# Nanobody designs against a protein-tyrosine-phosphatase

The target is a protein-tyrosine-phosphatase with this sequence: MSHIHQQPEARGRTDAFGILVVCTGNICRSPLAERLLQAGLDEASPGAFEVSSAGTFAHSGNPAQPGSLTIAAQLGVGLEDFRARQLEEEHIARADLVLVLARSHRPEVLALSPSALKRTFTLREFARILDHMPLRLQREGTWPGLVAEAYRGRQHAAASVAEHDDVTDPYRLGPGAYDQMTQEMLPSLSTIIEAAVALRAK

The starting nanobody, numbered sequentially along its chain, is: EVQLVESGGGVVQPGGSLRLSCVASRIVFFLRTMAWYRQTPGNQRDWLATISPLGNTDYADSVKGRFTVSRDNAKNTVYLQMNSLRPEDTALYYCRDETKKYWGQGTLVTVSS

Here is the predicted structure of the unmutated complex.
Amino acid sequence: MSHIHQQPEARGRTDAFGILVVCTGNICRSPLAERLLQAGLDEASPGAFEVSSAGTFAHSGNPAQPGSLTIAAQLGVGLEDFRARQLEEEHIARADLVLVLARSHRPEVLALSPSALKRTFTLREFARILDHMPLRLQREGTWPGLVAEAYRGRQHAAASVAEHDDVTDPYRLGPGAYDQMTQEMLPSLSTIIEAAVALRAK
Amino acid sequence: EVQLVESGGGVVQPGGSLRLSCVASRIVFFLRTMAWYRQTPGNQRDWLATISPLGNTDYADSVKGRFTVSRDNAKNTVYLQMNSLRPEDTALYYCRDETKKYWGQGTLVTVSS
């Protein structure tokens, strides 16, 4: 019997912490979140993080939408070279943390990779858990340890209203929807970047 | 720790102008909503202006048209340009990180003849 499948070594660094951001189309929300999070994490701890994104029903190959391109430019990050991609099991397998931008995306991730249950959160949920986590745990742990603690605390930090966990999809909805998207997204991204500053490379 | 340090206060004649600066010492500044407040003795701090990460601004009616808030993300700095100053603008001026609720130490503005 000849079995030639040998997993090649992953393209990312073995010590880089992988974050996968997921939305539906991968053209409005998750491209912006990916690039903003990567930029902030690179400033906090260069080389320690690899952020990527994908869509549960992606516009594969398409650039990010003009509203997200405008926001990225205003915030000083590049998004013009971004191309959407369909979420696949391999993307989830490579990620140490999966951040979905709506509660409805979570079952889509888990359908592709059930083993991701303990490392998959909505963006807003994860940020809320970090905000209530003792600062000592954030300063003295590792990122894999922080994710495990976040999972243990999930039920205690759960929002009672689903809308508190979702980032508005602005697709075809105009500038007001992009404003709401940023109001829901940016504070959560800031919380995650602050956790990286606190933890510092150990 | 996050620190917000205001500067640019001083004494100015009525009708004059001042530009206040607030420098933040943290790297996540570009994602923060920032605001300016002022306080006179015996009173609560009054909100004056807010600026979002994207540069959207909002103003209290009492200063609209006279004060302009702006930001420079490369310098981690938010500004308050105050024009047409009046004696009633005399106060201690604070910047605030509205996202995380951090306050600066304040800078004194005195408008008098």
């Amino acid at each position: 019997m000849s079995h030639i499948h040998q997993q090649p070594e992953a393209r990312g660094r073995t010590d880089a912490f992988g974050i996968l951001v997921v939305c539906t189309g991968n053209i409005c929300r998750s491209p912006l979140a990916e690039r903003l999070l990567q930029a902030g994490l690179d400033e906090a701890s260069p080389g320690a993080f690899e952020v990527s994104s994908a869509g549960t029903f992606a516009h594969s190959g398409n650039p990010a939408q003009p509203g997200s391109l405008t926001i990225a430019a205003q915030l000083g990050v590049g998004l013009e070279d971004f191309r959407a991609r369909q979420l696949e099991e391999e993307h989830i397998a490579r990620a140490d943390l999966v951040l979905v931008l709506a509660r409805s995306h979570r079952p889509e991730v888990l359908a592709l990779s059930p083993s991701a249950l303990k490392r998959t959160f909505t963006l807003r949920e994860f940020a809320r858990i970090l905000d209530h986590m003792p600062l000592r745990l954030q300063r003295e742990g590792t990122w894999p340890g922080l994710v495990a603690e976040a999972y243990r605390g999930r039920q205690h930090a759960a929002a009672s209203v689903a809308e508190h966990d979702d980032v508005t999809d602005p697709y075809r909805l105009g500038p007001g929807a992009y404003d709401q998207m940023t109001q829901e997204m940016l504070p959560s991204l800031s919380t995650i970047i602050e956790a990286a500053v606190a933890l510092r490379a150990k | 720790e996050v620190q917000l340090v205001e500067s640019g206060g001083g004494v100015v004649q009525p009708g004059g102008s001042l530009r206040l600066s607030c420098v933040a010492s943290r790297i996540v500044f570009f994602l923060r909503t920032m605001a300016w407040y002022r306080q006179t003795p015996g009173n609560q701090r009054d909100w004056l202006a807010t600026i979002s990460p994207l540069g959207n601004t909002d103003y209290a009616d009492s200063v609209k048209g006279r004060f302009t808030v702006s930001r420079d993300n490369a310098k981690n700095t938010v500004y308050l340009q105050m024009n047409s100053l009046r004696p009633e603008d005399t106060a201690l001026y604070y910047c605030r990180d509205e996202t995380k609720k951090y306050w600066g130490q304040g800078t004194l503005v005195t408008v008098s003849s």

Every structure and binding effect described here is predicted by computation; none comes from a laboratory measurement.

## Binder loops near target L75 and V197

The first design, L54S, replaces a CDR2 leucine that rests against target I71, Q74, L75 and T182. Is its predicted binding stronger or weaker? Weaker. Serine only grazes Q74 and L75, although binder N56 gains a hydrogen bond to target D179. A small polar side chain probably leaves too much of this partly greasy patch uncovered. The starting nanobody remains the parent sequence, the best so far and the base for the next design.

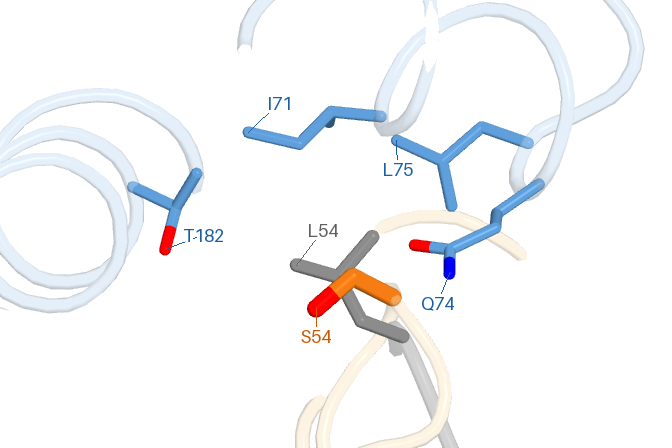
L54S beside target I71, Q74, L75 and T182, with the old side chain in gray, the new one in orange and target residues in blue. Only one of the repeated predictions is pictured each time, with dashes for its possible hydrogen bonds; the discussion ignores those that don't recur across predictions.

In CDR1, F30 lightly brushes target L36, G40 and L75. True or false: F30Y weakens the predicted binding? False; it barely shifts. Tyrosine keeps those light contacts and also skims I193. Its added hydroxyl finds no hydrogen bond partner on the target, which may explain the indifference. F30 stays.

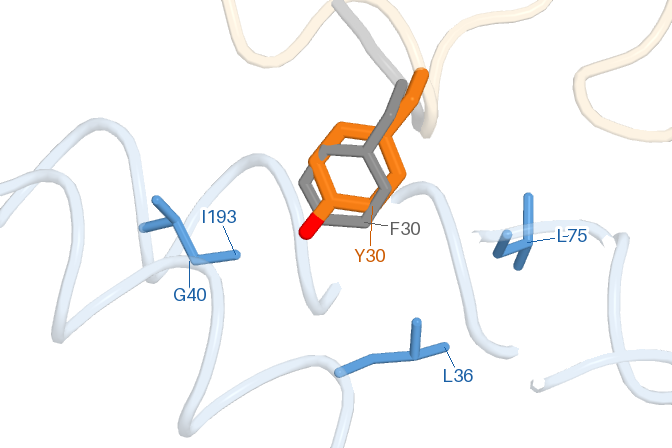
F30Y with target L36, G40, L75 and I193.

Also in CDR1, I27 lies against target E43, A44 and V197. Does I27Q compromise modelled binding relative to the parent sequence? No, the two are about level. Glutamine retains only a faint touch on E43 and V197, so the isoleucine's packing seems to contribute little. The replacement is not kept.

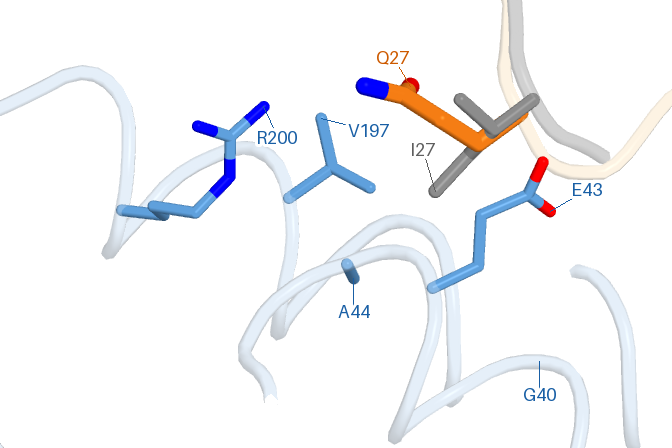
I27Q near target E43, A44 and V197.

## CDR3 and the other loops facing the target helices

T99, in CDR3, sits against target P187. Does T99E reduce predicted binding? No, it increases it. Glutamate still rests on P187, while binder V28 gains contact with target S190, and binder F30 settles against target G40. The new charge forms no salt bridge with the target, so the benefit may come from a small change in how the loops are seated. T99E enters the parent sequence.

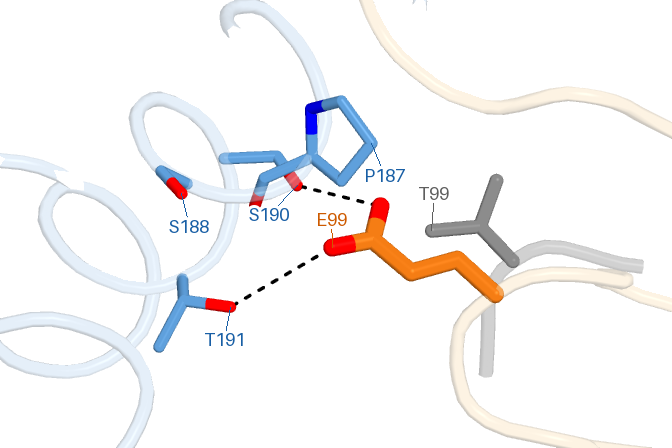
T99E with target P187, S188, S190 and T191.

Next along CDR3, K100 forms a salt bridge with target D131 and a hydrogen bond with T191. Does K100R make the binder stickier in the model? No, it is about equally sticky. Arginine preserves both interactions and adds a salt bridge to E194, with no clear return. Either long, positive side chain appears to suit this acidic spot, and the lysine stays.

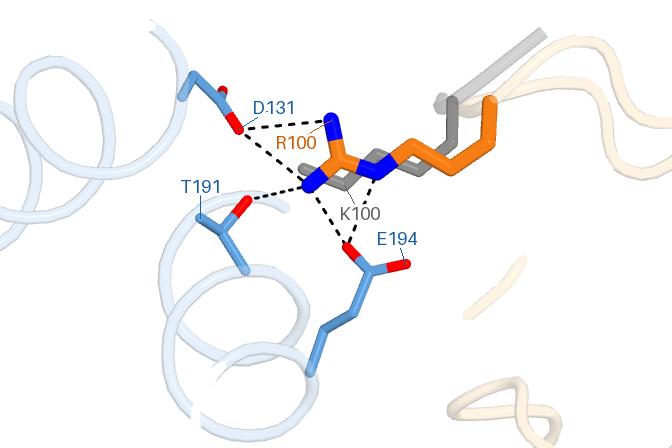
K100R among target D131, T191 and E194.

In the current parent sequence, L54 leans on target Q74 and L75. How does L54H compare in predicted affinity? It falls short. Histidine touches both residues and T182 as well, so lost contact is not the explanation. Taken with the serine result, this suggests that the patch prefers a nonpolar side chain to a polar one. L54 is retained.

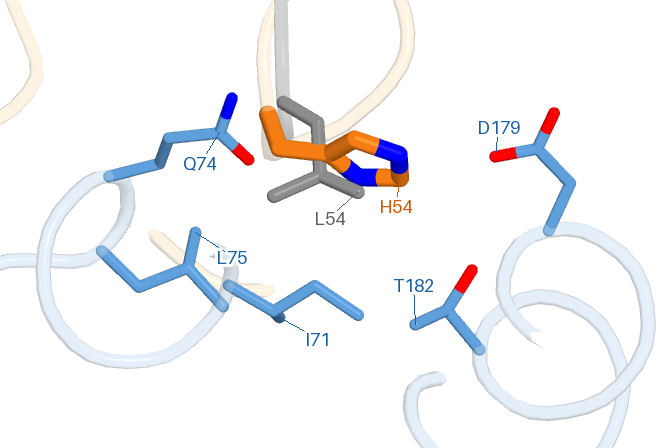
L54H facing target Q74, L75 and T182.

The design V28L/E99Y enlarges a CDR1 valine that meets target S190, I193 and E194, and puts a ring in place of the CDR3 glutamate on target P187. Is binding expected to be stronger or weaker? Much weaker. L28 keeps I193 and E194 but loses S190. Y99 spreads over P187, S190 and T191, hydrogen bonding to the P187 backbone and to T191, and binder I27 gains contact with target E43, A44 and V197.

Meanwhile, binder K100 loses its hydrogen bond to target T191, and binder Y102 loses one to target E194. The extra bulk may displace useful neighbors, but neither replacement is tried alone, so the blame cannot be assigned. Both are dropped.

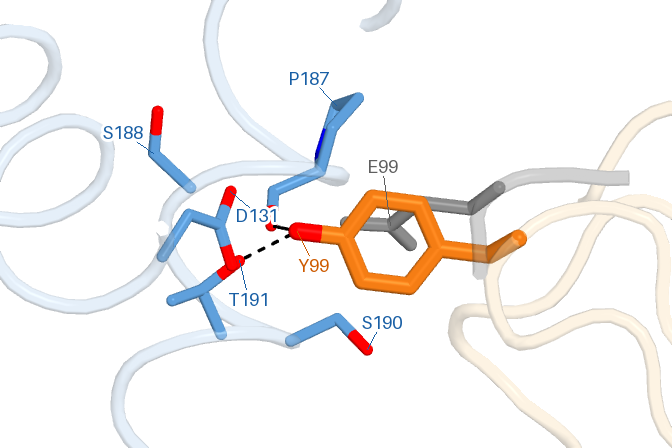
E99Y, one of the paired replacements, with target P187, S190 and T191.

## CDR1 and its surroundings, from target L75 to E194

Binder F30 now rests against target G40. True or false: F30K makes the nanobody a weaker binder in the prediction? False, it becomes stronger. Lysine donates a hydrogen bond to the backbone of target L75. The backbone of binder V28 also gains a hydrogen bond to target E194, while binder Y102 loses its own.

L75 lies at the end of a helix, where exposed carbonyl oxygens tend to welcome a positive group. That plausibly gives lysine an advantage over both phenylalanine and tyrosine. F30K is carried forward.

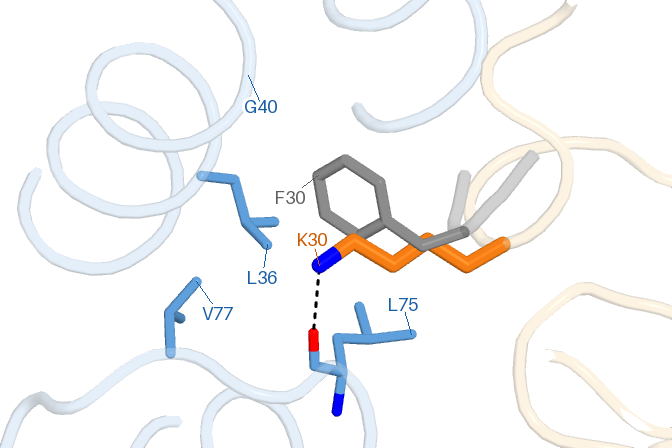
F30K with target L36, G40, L75 and V77.

L31, the next CDR1 residue, nestles against target L186, L189 and S190. Does L31H compromise predicted binding relative to the parent sequence? Yes, it does. Histidine keeps L186 and S190 and hydrogen bonds to the L186 backbone, but loses L189. A flat, polar ring is probably a poorer fit among these leucines, even with the added bond. L31 stays.

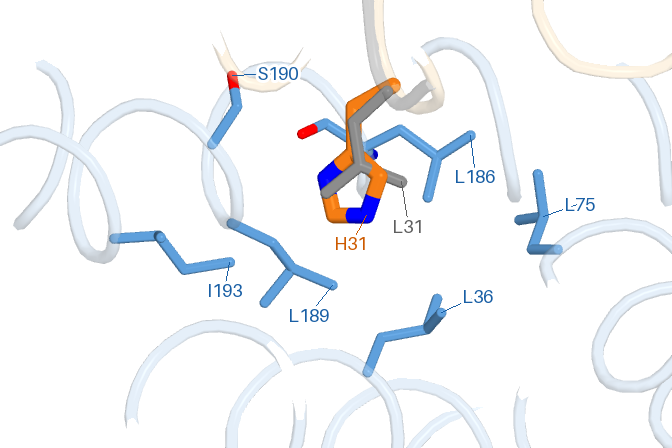
L31H beside target L186, L189 and S190.

L31S puts a much smaller side chain in place of that same leucine on target L186, L189 and S190. Does it reduce modelled binding? Yes, severely. The prediction no longer settles on a reliable binding arrangement, so no new contacts can be described. The leucine may be a hydrophobic anchor that serine is too short and polar to replace. The parent sequence is unchanged.

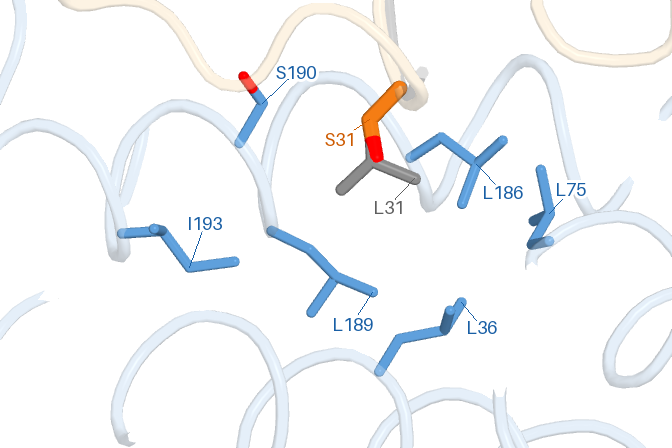
L31S with target L36, L186, L189, S190 and I193.

R32S/L54S alters two loops. In CDR1, R32 hydrogen bonds to target S190 and forms a salt bridge with E194; in CDR2, L54 covers target I71, Q74 and L75. Is this design predicted to be stickier? No, far less sticky. S32 makes no lasting contact, and S54 just skims Q74 and D179. The backbone of binder V28 loses its bond to target E194, although binder K100 gains a salt bridge there and binder I27 reaches target E43.

L54S alone causes a more moderate predicted loss in the starting nanobody, which suggests that removing the arginine adds to the damage. Neither replacement is kept.

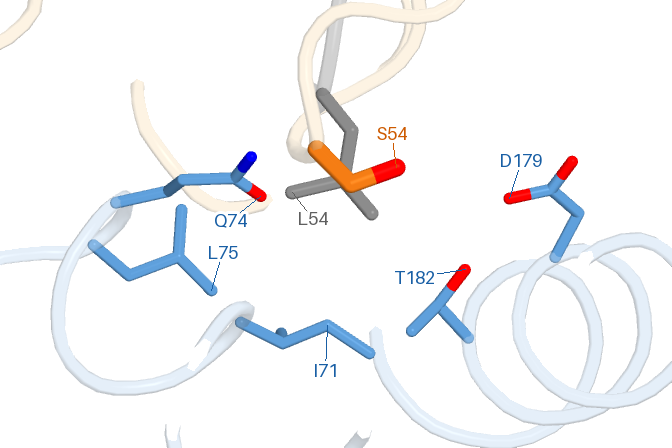
L54S, one of the paired replacements, near target I71, Q74, L75 and D179.

Binder V28 lies against target S190, I193 and E194, and its backbone hydrogen bonds to E194. How does V28P compare with the parent sequence in computed affinity? It outperforms it. Proline keeps the same packing partners but, lacking an amide hydrogen, gives up the backbone bond. Binder R32 gains a hydrogen bond to the target's S190 backbone, binder K100 settles against target T191, and binder Y102 regains its bond to target E194. Binder L31 slips off target L186.

The rigid proline ring may hold CDR1 in a shape that suits this helix. V28P joins the parent sequence.

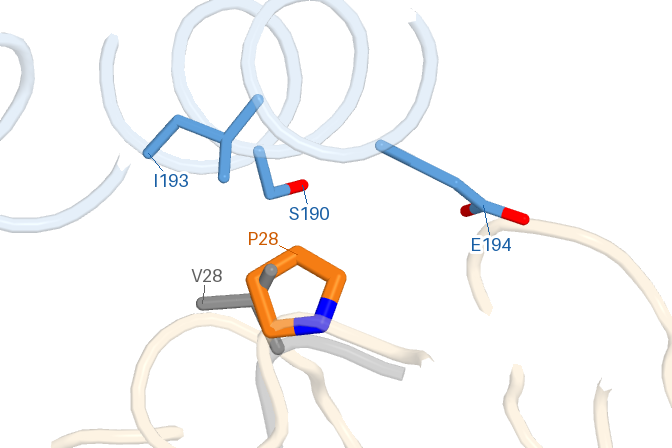
V28P against target S190, I193 and E194.

Binder R32 now lies along target S190, hydrogen bonds to its side chain and backbone, and pairs with E194. With R32H, is predicted binding stronger or weaker? Far weaker. Histidine keeps only a hydrogen bond to S190. Binder K100 shifts onto target E194, abandoning D131 and T191, and binder L31 returns to target L186.

Like serine, histidine is shorter than arginine, and it is usually uncharged. Both reach and charge probably matter here, and losing them seems to disturb CDR3 as well. R32 remains.

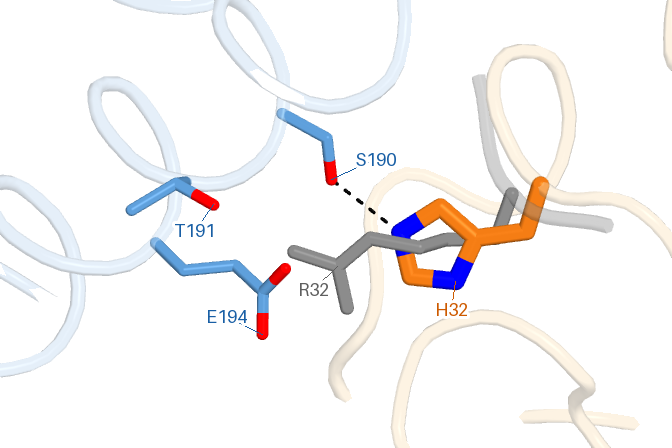
R32H with target S190, T191 and E194.

## Binder loops along target P187 to V197 and nearby

G55D/E99L changes a CDR2 glycine with no persistent target contact and the CDR3 glutamate that rests on target P187. True or false: the pair weakens predicted binding? False, it strengthens it. D55 makes no lasting contact either, and L99 still sits on P187, so the contacts do not explain the gain. Leucine is a natural match for proline's nonpolar ring, and aspartate could influence the shape of CDR2, but neither is tried alone. Both pass into the parent sequence.

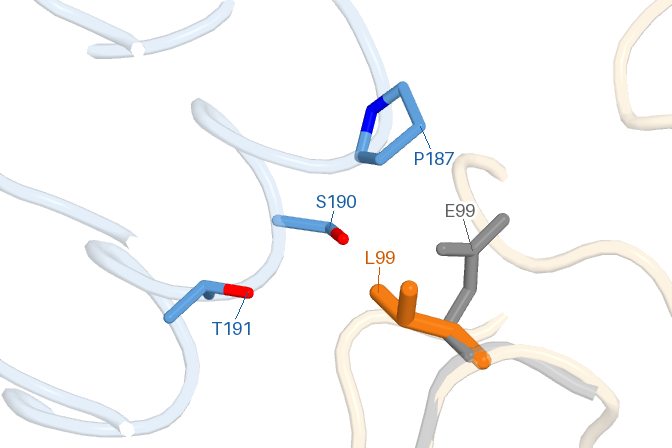
E99L, one of the paired replacements, beside target P187, S190 and T191.

Binder K100 now forms salt bridges with target D131 and E194 and lies against T191. Does K100N compromise expected binding relative to the parent sequence? Yes. Asparagine holds no stable contact with the target. Since arginine serves about as well as lysine, the likely requirement is a positive charge on a chain long enough to reach these acids. K100 is kept.

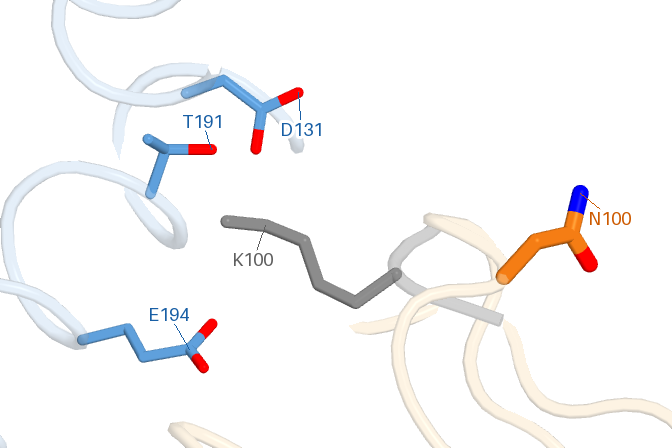
K100N with target D131, T191 and E194.

In CDR1, R26 rests against target V197. Does R26Q reduce predicted binding? No, binding holds about steady. Glutamine makes the same contact, which suggests that the side chain's hydrocarbon stem is enough and its charge matters little. With no clear gain, R26 stays.

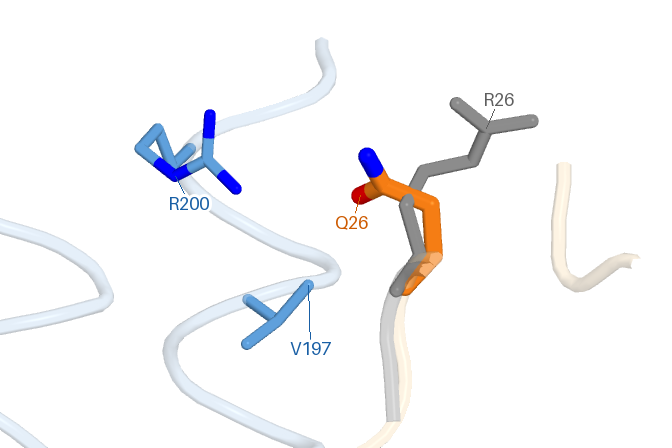
R26Q near target V197 and R200.

In the present parent sequence, L31 makes close contact only with target S190. Does L31F make the modelled binder stickier? No, less sticky. Phenylalanine touches L36 and I193 in addition to S190, yet the wider contact does not help. Alongside histidine and serine, this suggests that the site selects for leucine's size and branched shape as well as its greasiness. The replacement is dropped.

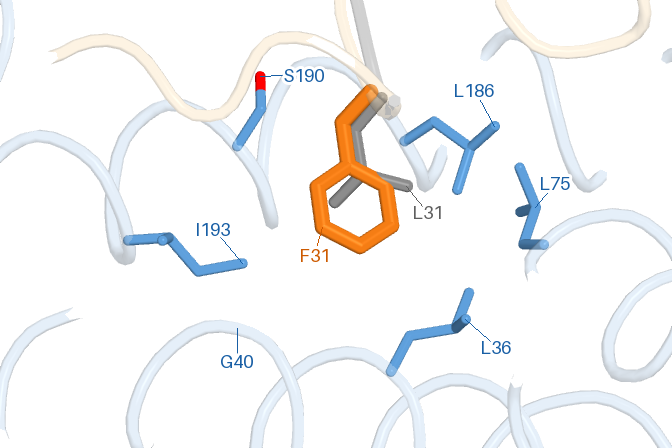
L31F among target L36, L186, S190 and I193.

## What the target wants from a binder

The best design overall carries V28P/F30K/G55D/T99L relative to the starting nanobody. It is predicted to bind far better, and its interface is modelled with confidence.

Its sequence is: EVQLVESGGGVVQPGGSLRLSCVASRIPFKLRTMAWYRQTPGNQRDWLATISPLDNTDYADSVKGRFTVSRDNAKNTVYLQMNSLRPEDTALYYCRDELKKYWGQGTLVTVSS

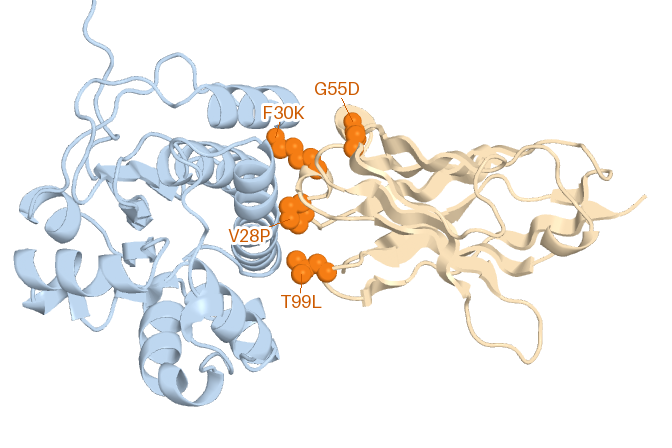
The whole final complex, with the target in pale blue, the binder in pale orange and the side chains that differ from the start as orange spheres.

The predictions favor long, positive side chains facing the target's acidic residues. Binder position 32 does best with arginine, which engages target S190 and E194. Position 100 accepts lysine or arginine against target D131, T191 and E194. At position 30, a lysine that reaches the target's L75 backbone is preferred to an aromatic ring.

They also favor moderately sized nonpolar side chains on the target's helices: leucine at binder position 31 by target S190, leucine at 54 on target Q74 and L75, and proline at 28 against target S190, I193 and E194. Binder P53 on target L186 and binder Y102 on target E194 complete the interface, though neither is varied. Position 99, over target P187, does better with glutamate than threonine, while leucine there is supported only together with G55D. Positions 26 and 27 each tolerate glutamine.

The predictions argue against short or uncharged side chains at binder positions 32 and 100, polar ones at 31 and 54, an aromatic ring at 31, and the bulky V28L/E99Y combination. Extra contacts alone are a poor guide, since several designs gain them and are still predicted to bind more weakly.